# Editing a minibinder against a lipocalin-family protein

Target, a lipocalin/cytosolic fatty-acid binding domain-containing protein: MKTIFAIALFFISSINTAPNKPVEKVDLKRFAGTWYSLYSIPTMFDKGSRETTTTYTYNTDKGYYDVVTTCKKEDGSDKSVKSKLFQVEGTNNAEMKAQFLWPFKVDYWVIALADDYSYVVVGHPDHKFLFIMSRKPGISKQTYDELVAKCRAMGYPVEKLTSQKHGGL

Starting binder, 79 residues: MTPAEIRSRMVTLLVEIDSLRGDPNENRVEIAGVLLSLLEDKEDFDREVVDGIAEARKEGAPETVEKLEAVRALAAQLQ

Backbone model:
């Protein structure tokens, strides 16, 4: 009679996980300008919104971005929100803090960025939001699937991503 | 006051502060509401209010100081 020490072969399936952290560096001049918001968590508070863009203008006198986010509402009228975007020292500009209402700042991390700056993903240390943005009003399905997989691995609830319409016809 | 009434009063004060500082957002009520839902750490919130009070005093903005002190007192009542 023999007690088998079964090696419990735990199939630790490779869970695709990664630390939620900013990219190594953001070039402020290359990041500046206008980005189309293509997908986001949370959903915009105006569910009829479309054609959302965010424009980052670096204010050299004050040392931060002036930021304007503009969209179209269901009735076709424009809506905009202004904010300031401060870079966190020692992070190579990849961690920023957004100020929509003085004096409060919200963590604003660049968590993915194309080598050619054609797309960017913005997140939060506690996964409170996620924005996928591009220089063009769309990205390929392959790029989208790759970005979603990366964000999921970093712990973002990607099933909550909603898409933003951009005019093209 | 209920927690909802406290948060509503805080939103009002934040909107008033934004108006005092010029060039306000038209959607600042909604912005303030979303902002409060994003700021869950009581210590970080209080630090930002205290730093804001110090900055407003340095700028000579006594109405802003008064309103931030009210925000701080209300936040302390939220559990």
């Amino acid at each position: 009679m023999k007690t088998i020490f079964a090696i419990a072969l735990f199939f630790i399936s490779s869970i695709n996980t990664a630390p939620n952290k900013p990219v190594e560096k953001v070039d402020l001049k290359r990041f500046a300008g206008t980005w189309y918001s293509l997908y986001s968590i949370p959903t915009m508070f105006d569910k009829g919104s479309r054609e959302t863009t965010t424009t980052y203008t670096y204010n050299t006198d004050k040392g931060y971005y002036d930021v304007v986010t503009t969209c179209k509402k269901e009735d076709g009228s424009d809506k905009s929100v202004k904010s300031k975007l401060f870079q966190v020292e020692g992070t190579n500009n990849a961690e920023m803090k957004a100020q929509f209402l003085w004096p409060f700042k919200v963590d604003y991390w660049v968590i993915a960025l194309a080598d050619d700056y054609s797309y960017v993903v913005v997140g939060h240390p506690d996964h409170k939001f996620l924005f996928i943005m591009s220089r063009k009003p769309g990205i390929s399905k392959q790029t989208y699937d790759e970005l979603v997989a990366k964000c999921r691995a970093m712990g973002y609830p990607v099933e909550k991503l909603t898409s933003q319409k951009h005019g093209g016809l | 006051m209920t927690p909802a009434e406290i948060r509503s009063r805080m939103v009002t004060l934040l909107v008033e502060i934004d108006s005092l500082r010029g060039d306000p957002n038209e959607n600042r009520v909604e912005i303030a509401g979303v902002l409060l839902s994003l700021l869950e750490d009581k210590e970080d919130f209080d630090r930002e209010v205290v730093d804001g009070i110090a900055e407003a005093r340095k700028e000579g903005a006594p109405e802003t100081v008064e309103k931030l002190e009210a925000v701080r007192a209300l936040a302390a009542q939220l559990q």

The site centers on a hydrophobic target loop, F100 to F104, with target F45 and several lysines nearby. The binder meets it with four helices and the loop after helix 1. All structures and binding effects described here are computed predictions, not measurements.

Each candidate edits the incumbent, the best binder so far, and is compared with it. Residues are the binder's unless labelled as the target's.

## 1. N25S

Q: Loop residue N25 touches target V81 and K82, hydrogen-bonding to the latter's backbone. Is N25S worth synthesizing for tighter binding?

A: Probably not; predicted binding looks unchanged. Serine loses the bond and only grazes target V81, suggesting these contacts are dispensable here.

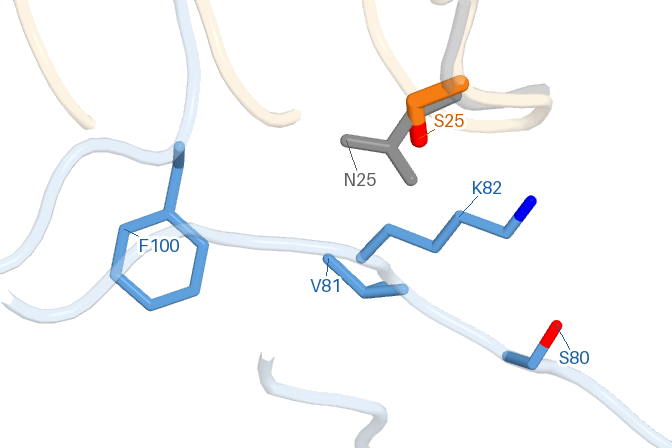
N25S beside target S80, V81, K82 and F100, with the old side chain gray, the new one orange and target residues blue. Each close-up shows one of several predicted models, with close polar atoms joined by dashes; some don't hold up in repeat predictions, and the text doesn't count them.

## 2. I31F

Q: I31, in helix 2, rests against target V81, F100 and L101. Would I31F bind less well than the incumbent?

A: No, about as well in the model. The ring trades target L101 for target F45, plausibly an even hydrophobic exchange.

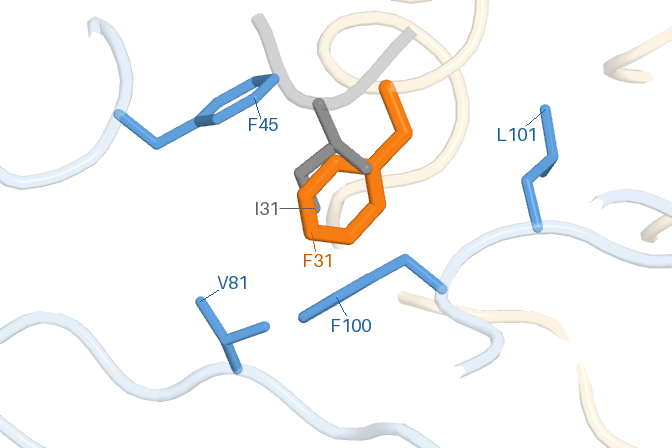
I31F with target F45, V81, F100 and L101.

## 3. L38Y+A56M

Q: L38 (helix 2) contacts target V106 and K128, with a backbone hydrogen bond to the latter; A56 (helix 3) grazes target W102. Is L38Y+A56M likely to hurt the interaction?

A: No, it is predicted to stay about the same. Tyrosine only brushes target T43 and K128, while methionine settles against target W102. Loss and gain may cancel.

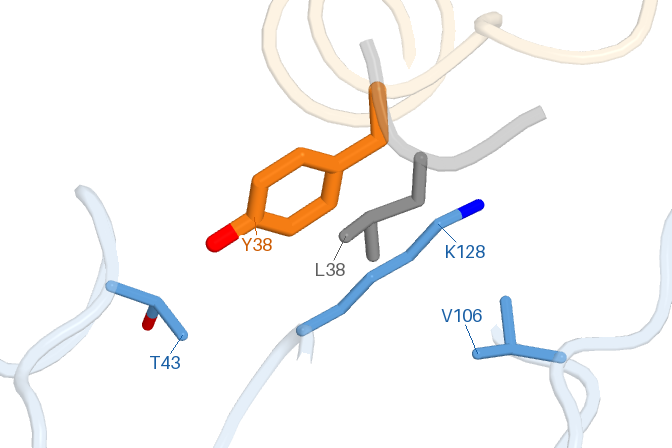
L38Y with target T43, V106 and K128.

## 4. R21I+I31F

Q: R21 (helix 1) lies against target W102, and I31 against target V81, F100 and L101. If I introduce R21I+I31F, does binding go down?

A: Yes, predicted binding drops. I21 still meets target W102, and F31 makes the contacts it made alone. Since I31F alone is neutral, R21I or the pairing seems responsible, though the contacts do not show why.

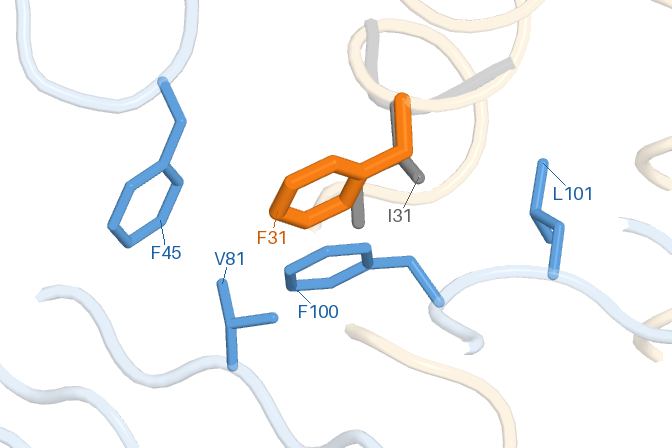
I31F amid target F45, V81, F100 and L101.

## 5. D18Q

Q: D18, in helix 1, sits against target L101. Is D18Q worth synthesizing if my goal is tighter binding?

A: Yes, likely worth it: predicted binding improves, and this becomes the incumbent. Glutamine keeps the contact and hydrogen-bonds to the backbone of target W102. The pose shifts, bringing V34 onto target L101 and L38 onto target F104, while N25 loses its contacts. A neutral amide probably suits this greasy loop better than a charge.

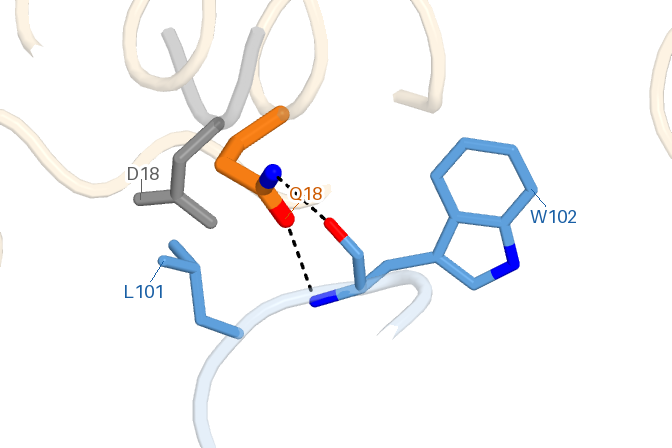
D18Q with target L101 and W102.

## 6. S37F+E48D

Q: S37 (helix 2) has no lasting contact; E48 (helix 3) touches target F104 and hydrogen-bonds to the backbone of target K105. Would S37F+E48D bind less well than the incumbent?

A: No, it is predicted to bind better, and both edits carry forward. F37 reaches target F45, V106, K128 and F129, D48 keeps glutamate's contacts, and D41 gains a salt bridge to target K128. The ring's newly covered surface is a plausible cause, but neither edit is tested alone.

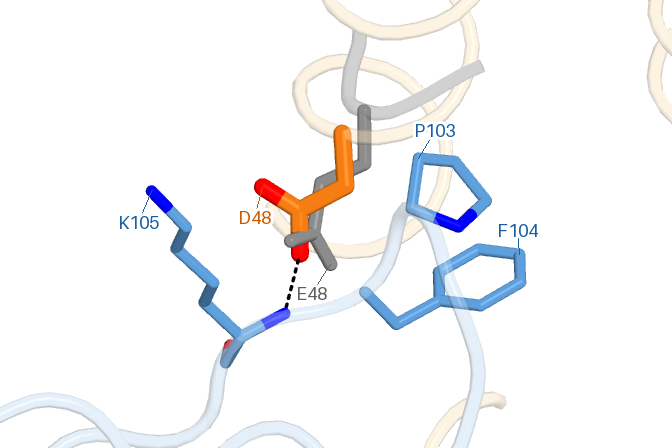
E48D with target P103, F104 and K105.

## 7. L38Q+D48P

Q: L38 and D48 both touch target F104, and D48 bonds to the backbone of target K105. Is L38Q+D48P likely to hurt the interaction?

A: Yes, the model suggests so. Glutamine holds no lasting contact; proline meets target P103 and F104 but loses the hydrogen bond. The binder shifts, and F37 leaves target V106 and F129. Either the missing leucine or the missing bond could be responsible.

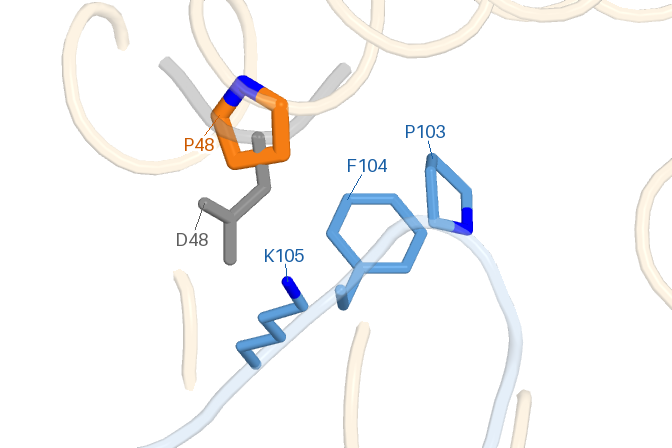
D48P with target P103, F104 and K105.

## 8. F45G

Q: The binder's own F45, in helix 3, leans on target F104. If I introduce F45G, does binding go down?

A: Yes, computed binding drops. Glycine scarcely reaches target F104. Losing the aromatic contact probably costs, and glycine may also loosen the helix.

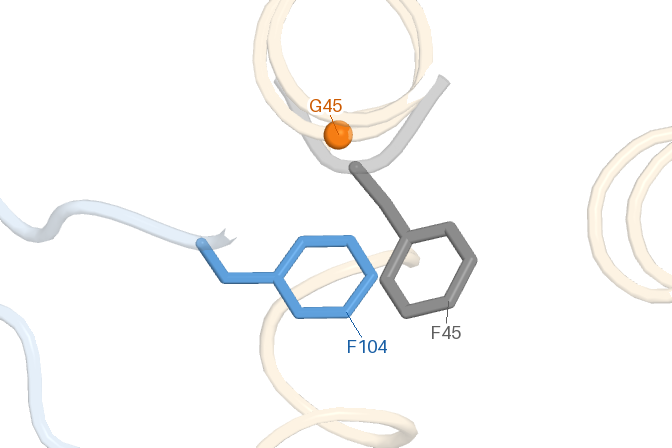
Binder edit F45G beside target F104.

## 9. E26L+V34M

Q: Loop residue E26 has no stable contact; V34 (helix 2) touches target F45, F100 and L101. Is E26L+V34M worth synthesizing for tighter binding?

A: Yes, likely so: it is predicted to bind better and becomes the incumbent. L26 nestles among target F45, V81, F100 and L101, while M34 keeps valine's partners. N25 gains hydrogen bonds to the target backbone at K82 and F100. Anchoring the loop in this hydrophobic patch may explain the gain, though the edits arrive together.

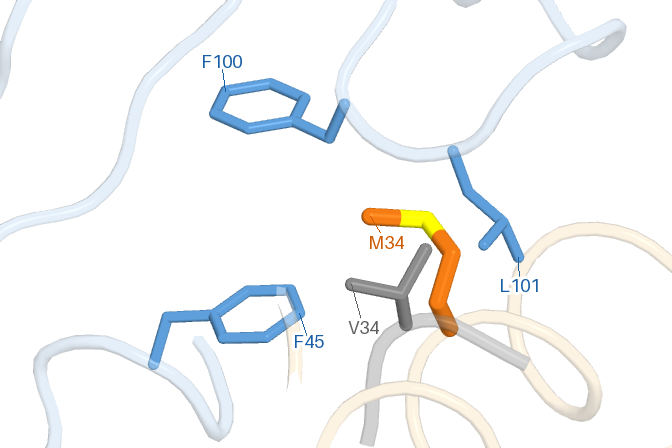
V34M with target F45, F100 and L101.

## 10. M34A+D41S

Q: M34 contacts target F45, F100 and L101; loop residue D41 lies near the like-charged target D126. Would M34A+D41S bind less well than the incumbent?

A: No, about as well by prediction. Alanine retains only target F45, and serine brushes target K128. Relieved repulsion may offset lost packing, or neither may matter much.

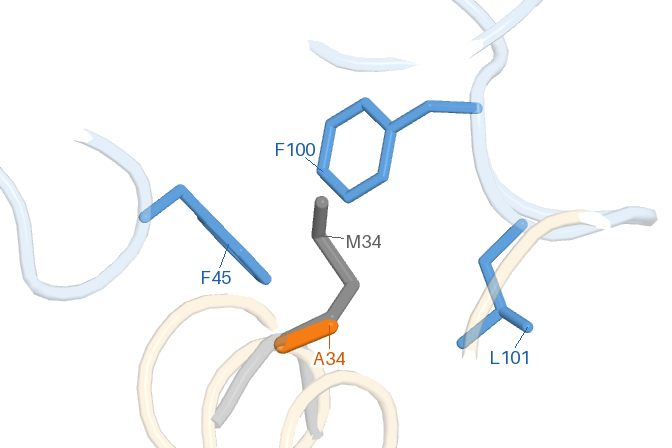
M34A with target F45, F100 and L101.

## 11. I17M+L26M

Q: I17 (helix 1) touches target W102; L26 touches target F45, V81, F100 and L101. Is I17M+L26M likely to hurt the interaction?

A: No, it is expected to stay about the same. M17 keeps its partner, M26 keeps only target F100, and Q18 loses its contacts. The contacts do not explain why these losses are tolerated.

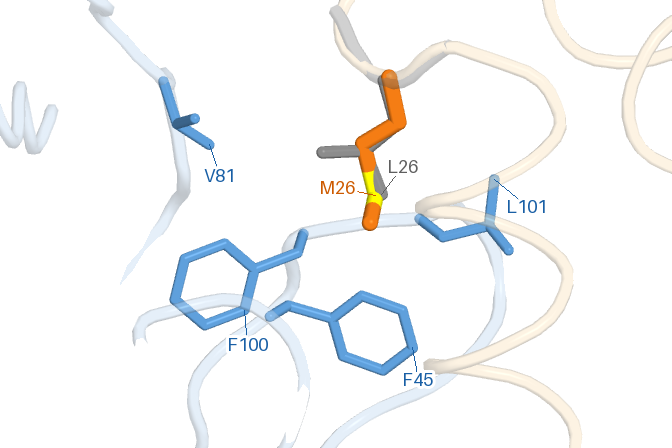
L26M with target F45, V81, F100 and L101.

## 12. L68K

Q: L68, in helix 4, rests against target W102 and P103. If I introduce L68K, does binding go down?

A: Yes, predicted binding drops sharply. Lysine keeps target W102 but loses target P103, and Q18's hydrogen bond disappears. Forcing a charge into hydrophobic surroundings is the likely cost.

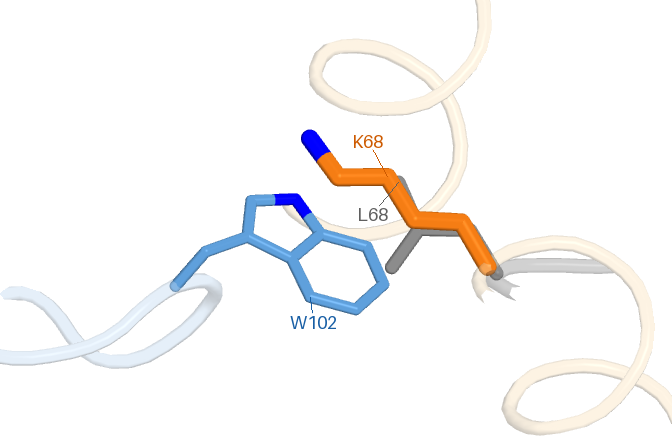
L68K beside target W102, with the old binder laid onto the new pose.

## 13. R21M

Q: R21 lies along target W102. Is R21M worth synthesizing for tighter binding?

A: Probably not; modelled binding looks unchanged. Methionine keeps the contact, while Q18 loses its hydrogen bond and D23 gains a salt bridge to target K82. Given candidate 4, a long, flexible chain may matter more here than charge.

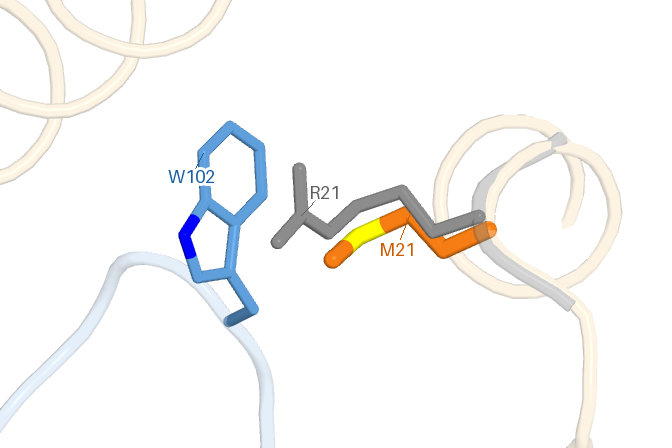
R21M beside target W102.

## 14. G33K

Q: G33, in helix 2, hardly reaches target M44. Would G33K bind less well than the incumbent?

A: No, it is predicted to bind about as well. Lysine lies against target M44, but Q18 and L26 lose contacts, possibly cancelling any benefit.

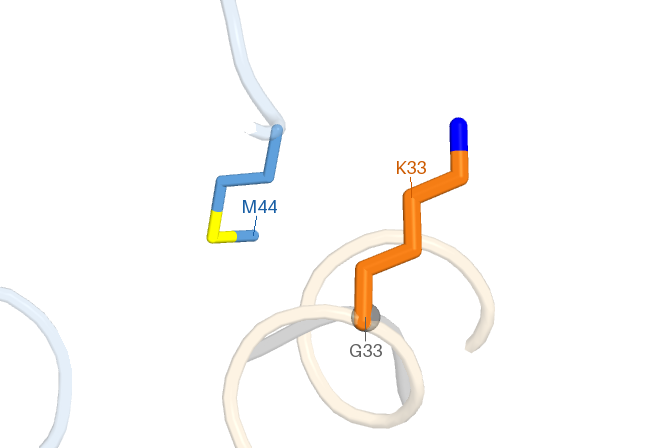
G33K beside target M44.

## 15. P24N

Q: Loop residue P24 makes no consistent target contact. Is P24N likely to hurt the interaction?

A: No, the computed interaction stays about the same. Asparagine also stays clear of the target, which probably explains it.

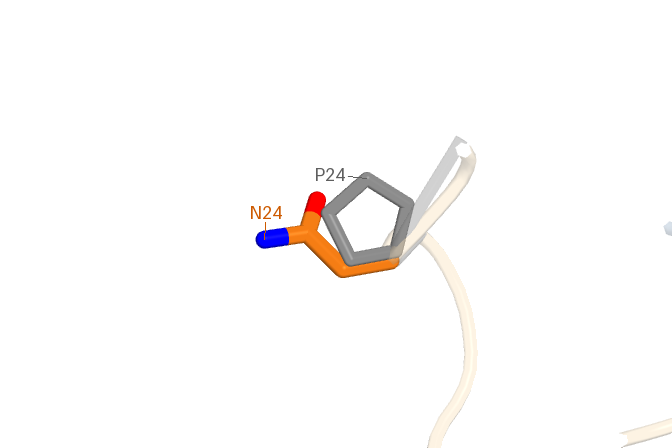
P24N, with no target residue close enough to draw.

## 16. L26M

Q: L26 sits among target F45, V81, F100 and L101. If I introduce L26M alone, does binding go down?

A: No, predicted binding holds steady. Methionine retains target F45 and F100, suggesting that partial coverage of this patch suffices.

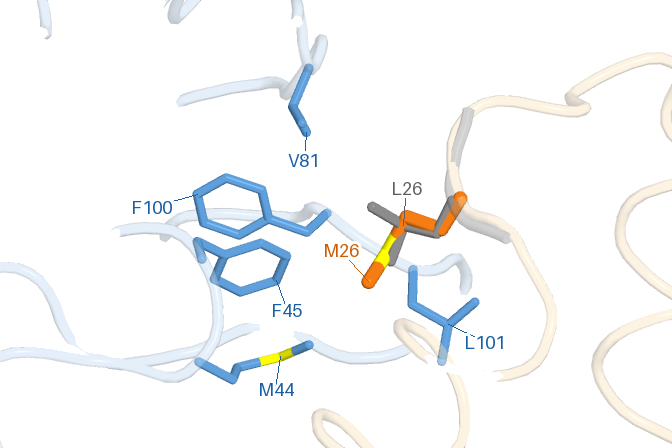
L26M with target M44, F45, V81, F100 and L101.

## 17. V29A+M34L

Q: V29 (helix 2) skims target M44; M34 contacts target F45, F100 and L101. Is V29A+M34L worth synthesizing for tighter binding?

A: Probably not; predicted binding looks unchanged. Alanine still skims target M44, and leucine retains target F45 and L101. Position 34 appears to accept various nonpolar side chains.

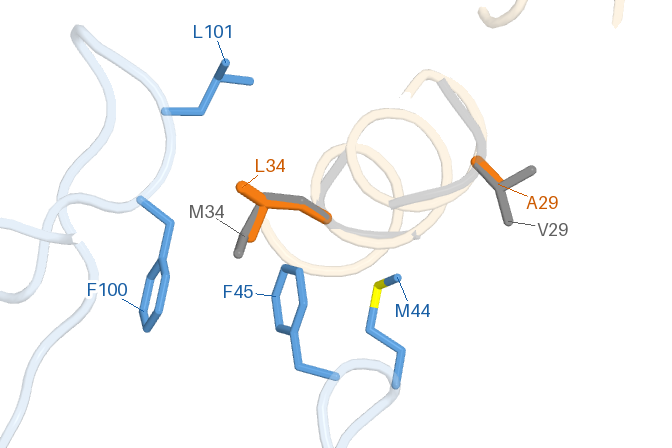
V29A+M34L with target M44, F45, F100 and L101.

## What the predictions favor

The best design is candidate 9, carrying D18Q+E26L+V34M+S37F+E48D. It is predicted to bind far better than the start, with a confidently modelled interface.

Final binder: MTPAEIRSRMVTLLVEIQSLRGDPNLNRVEIAGMLLFLLEDKEDFDRDVVDGIAEARKEGAPETVEKLEAVRALAAQLQ

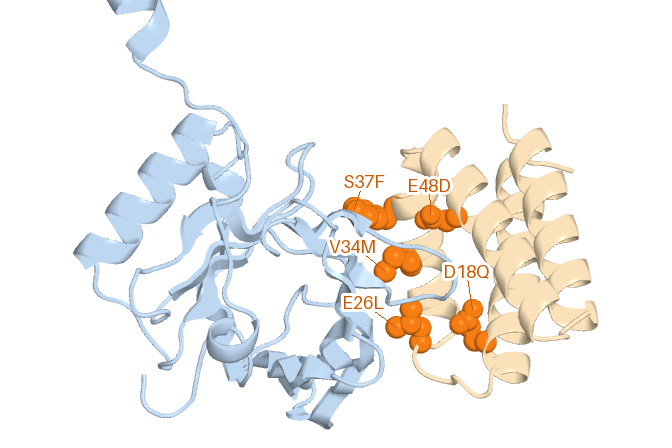
The final complex, target pale blue and binder pale orange, with side chains that differ from the start as orange spheres.

The predictions favor hydrophobic cover for the target loop: leucine at binder position 68 against target W102 and P103, and phenylalanine at 45 against target F104. Position 18 prefers neutral glutamine to aspartate, although several candidates lose its hydrogen bond without penalty.

They also favor extending that cover, with phenylalanine at 37 and leucine or methionine at 26, though both gains come from paired edits. Position 21 accepts arginine or methionine, and positions 24, 25, 31, 33 and 34 appear tolerant.

Avoid lysine at 68 above all, then glycine at 45 and the pairs L38Q+D48P and R21I+I31F. Each alters a residue touching target W102 or F104, and each lowers predicted binding.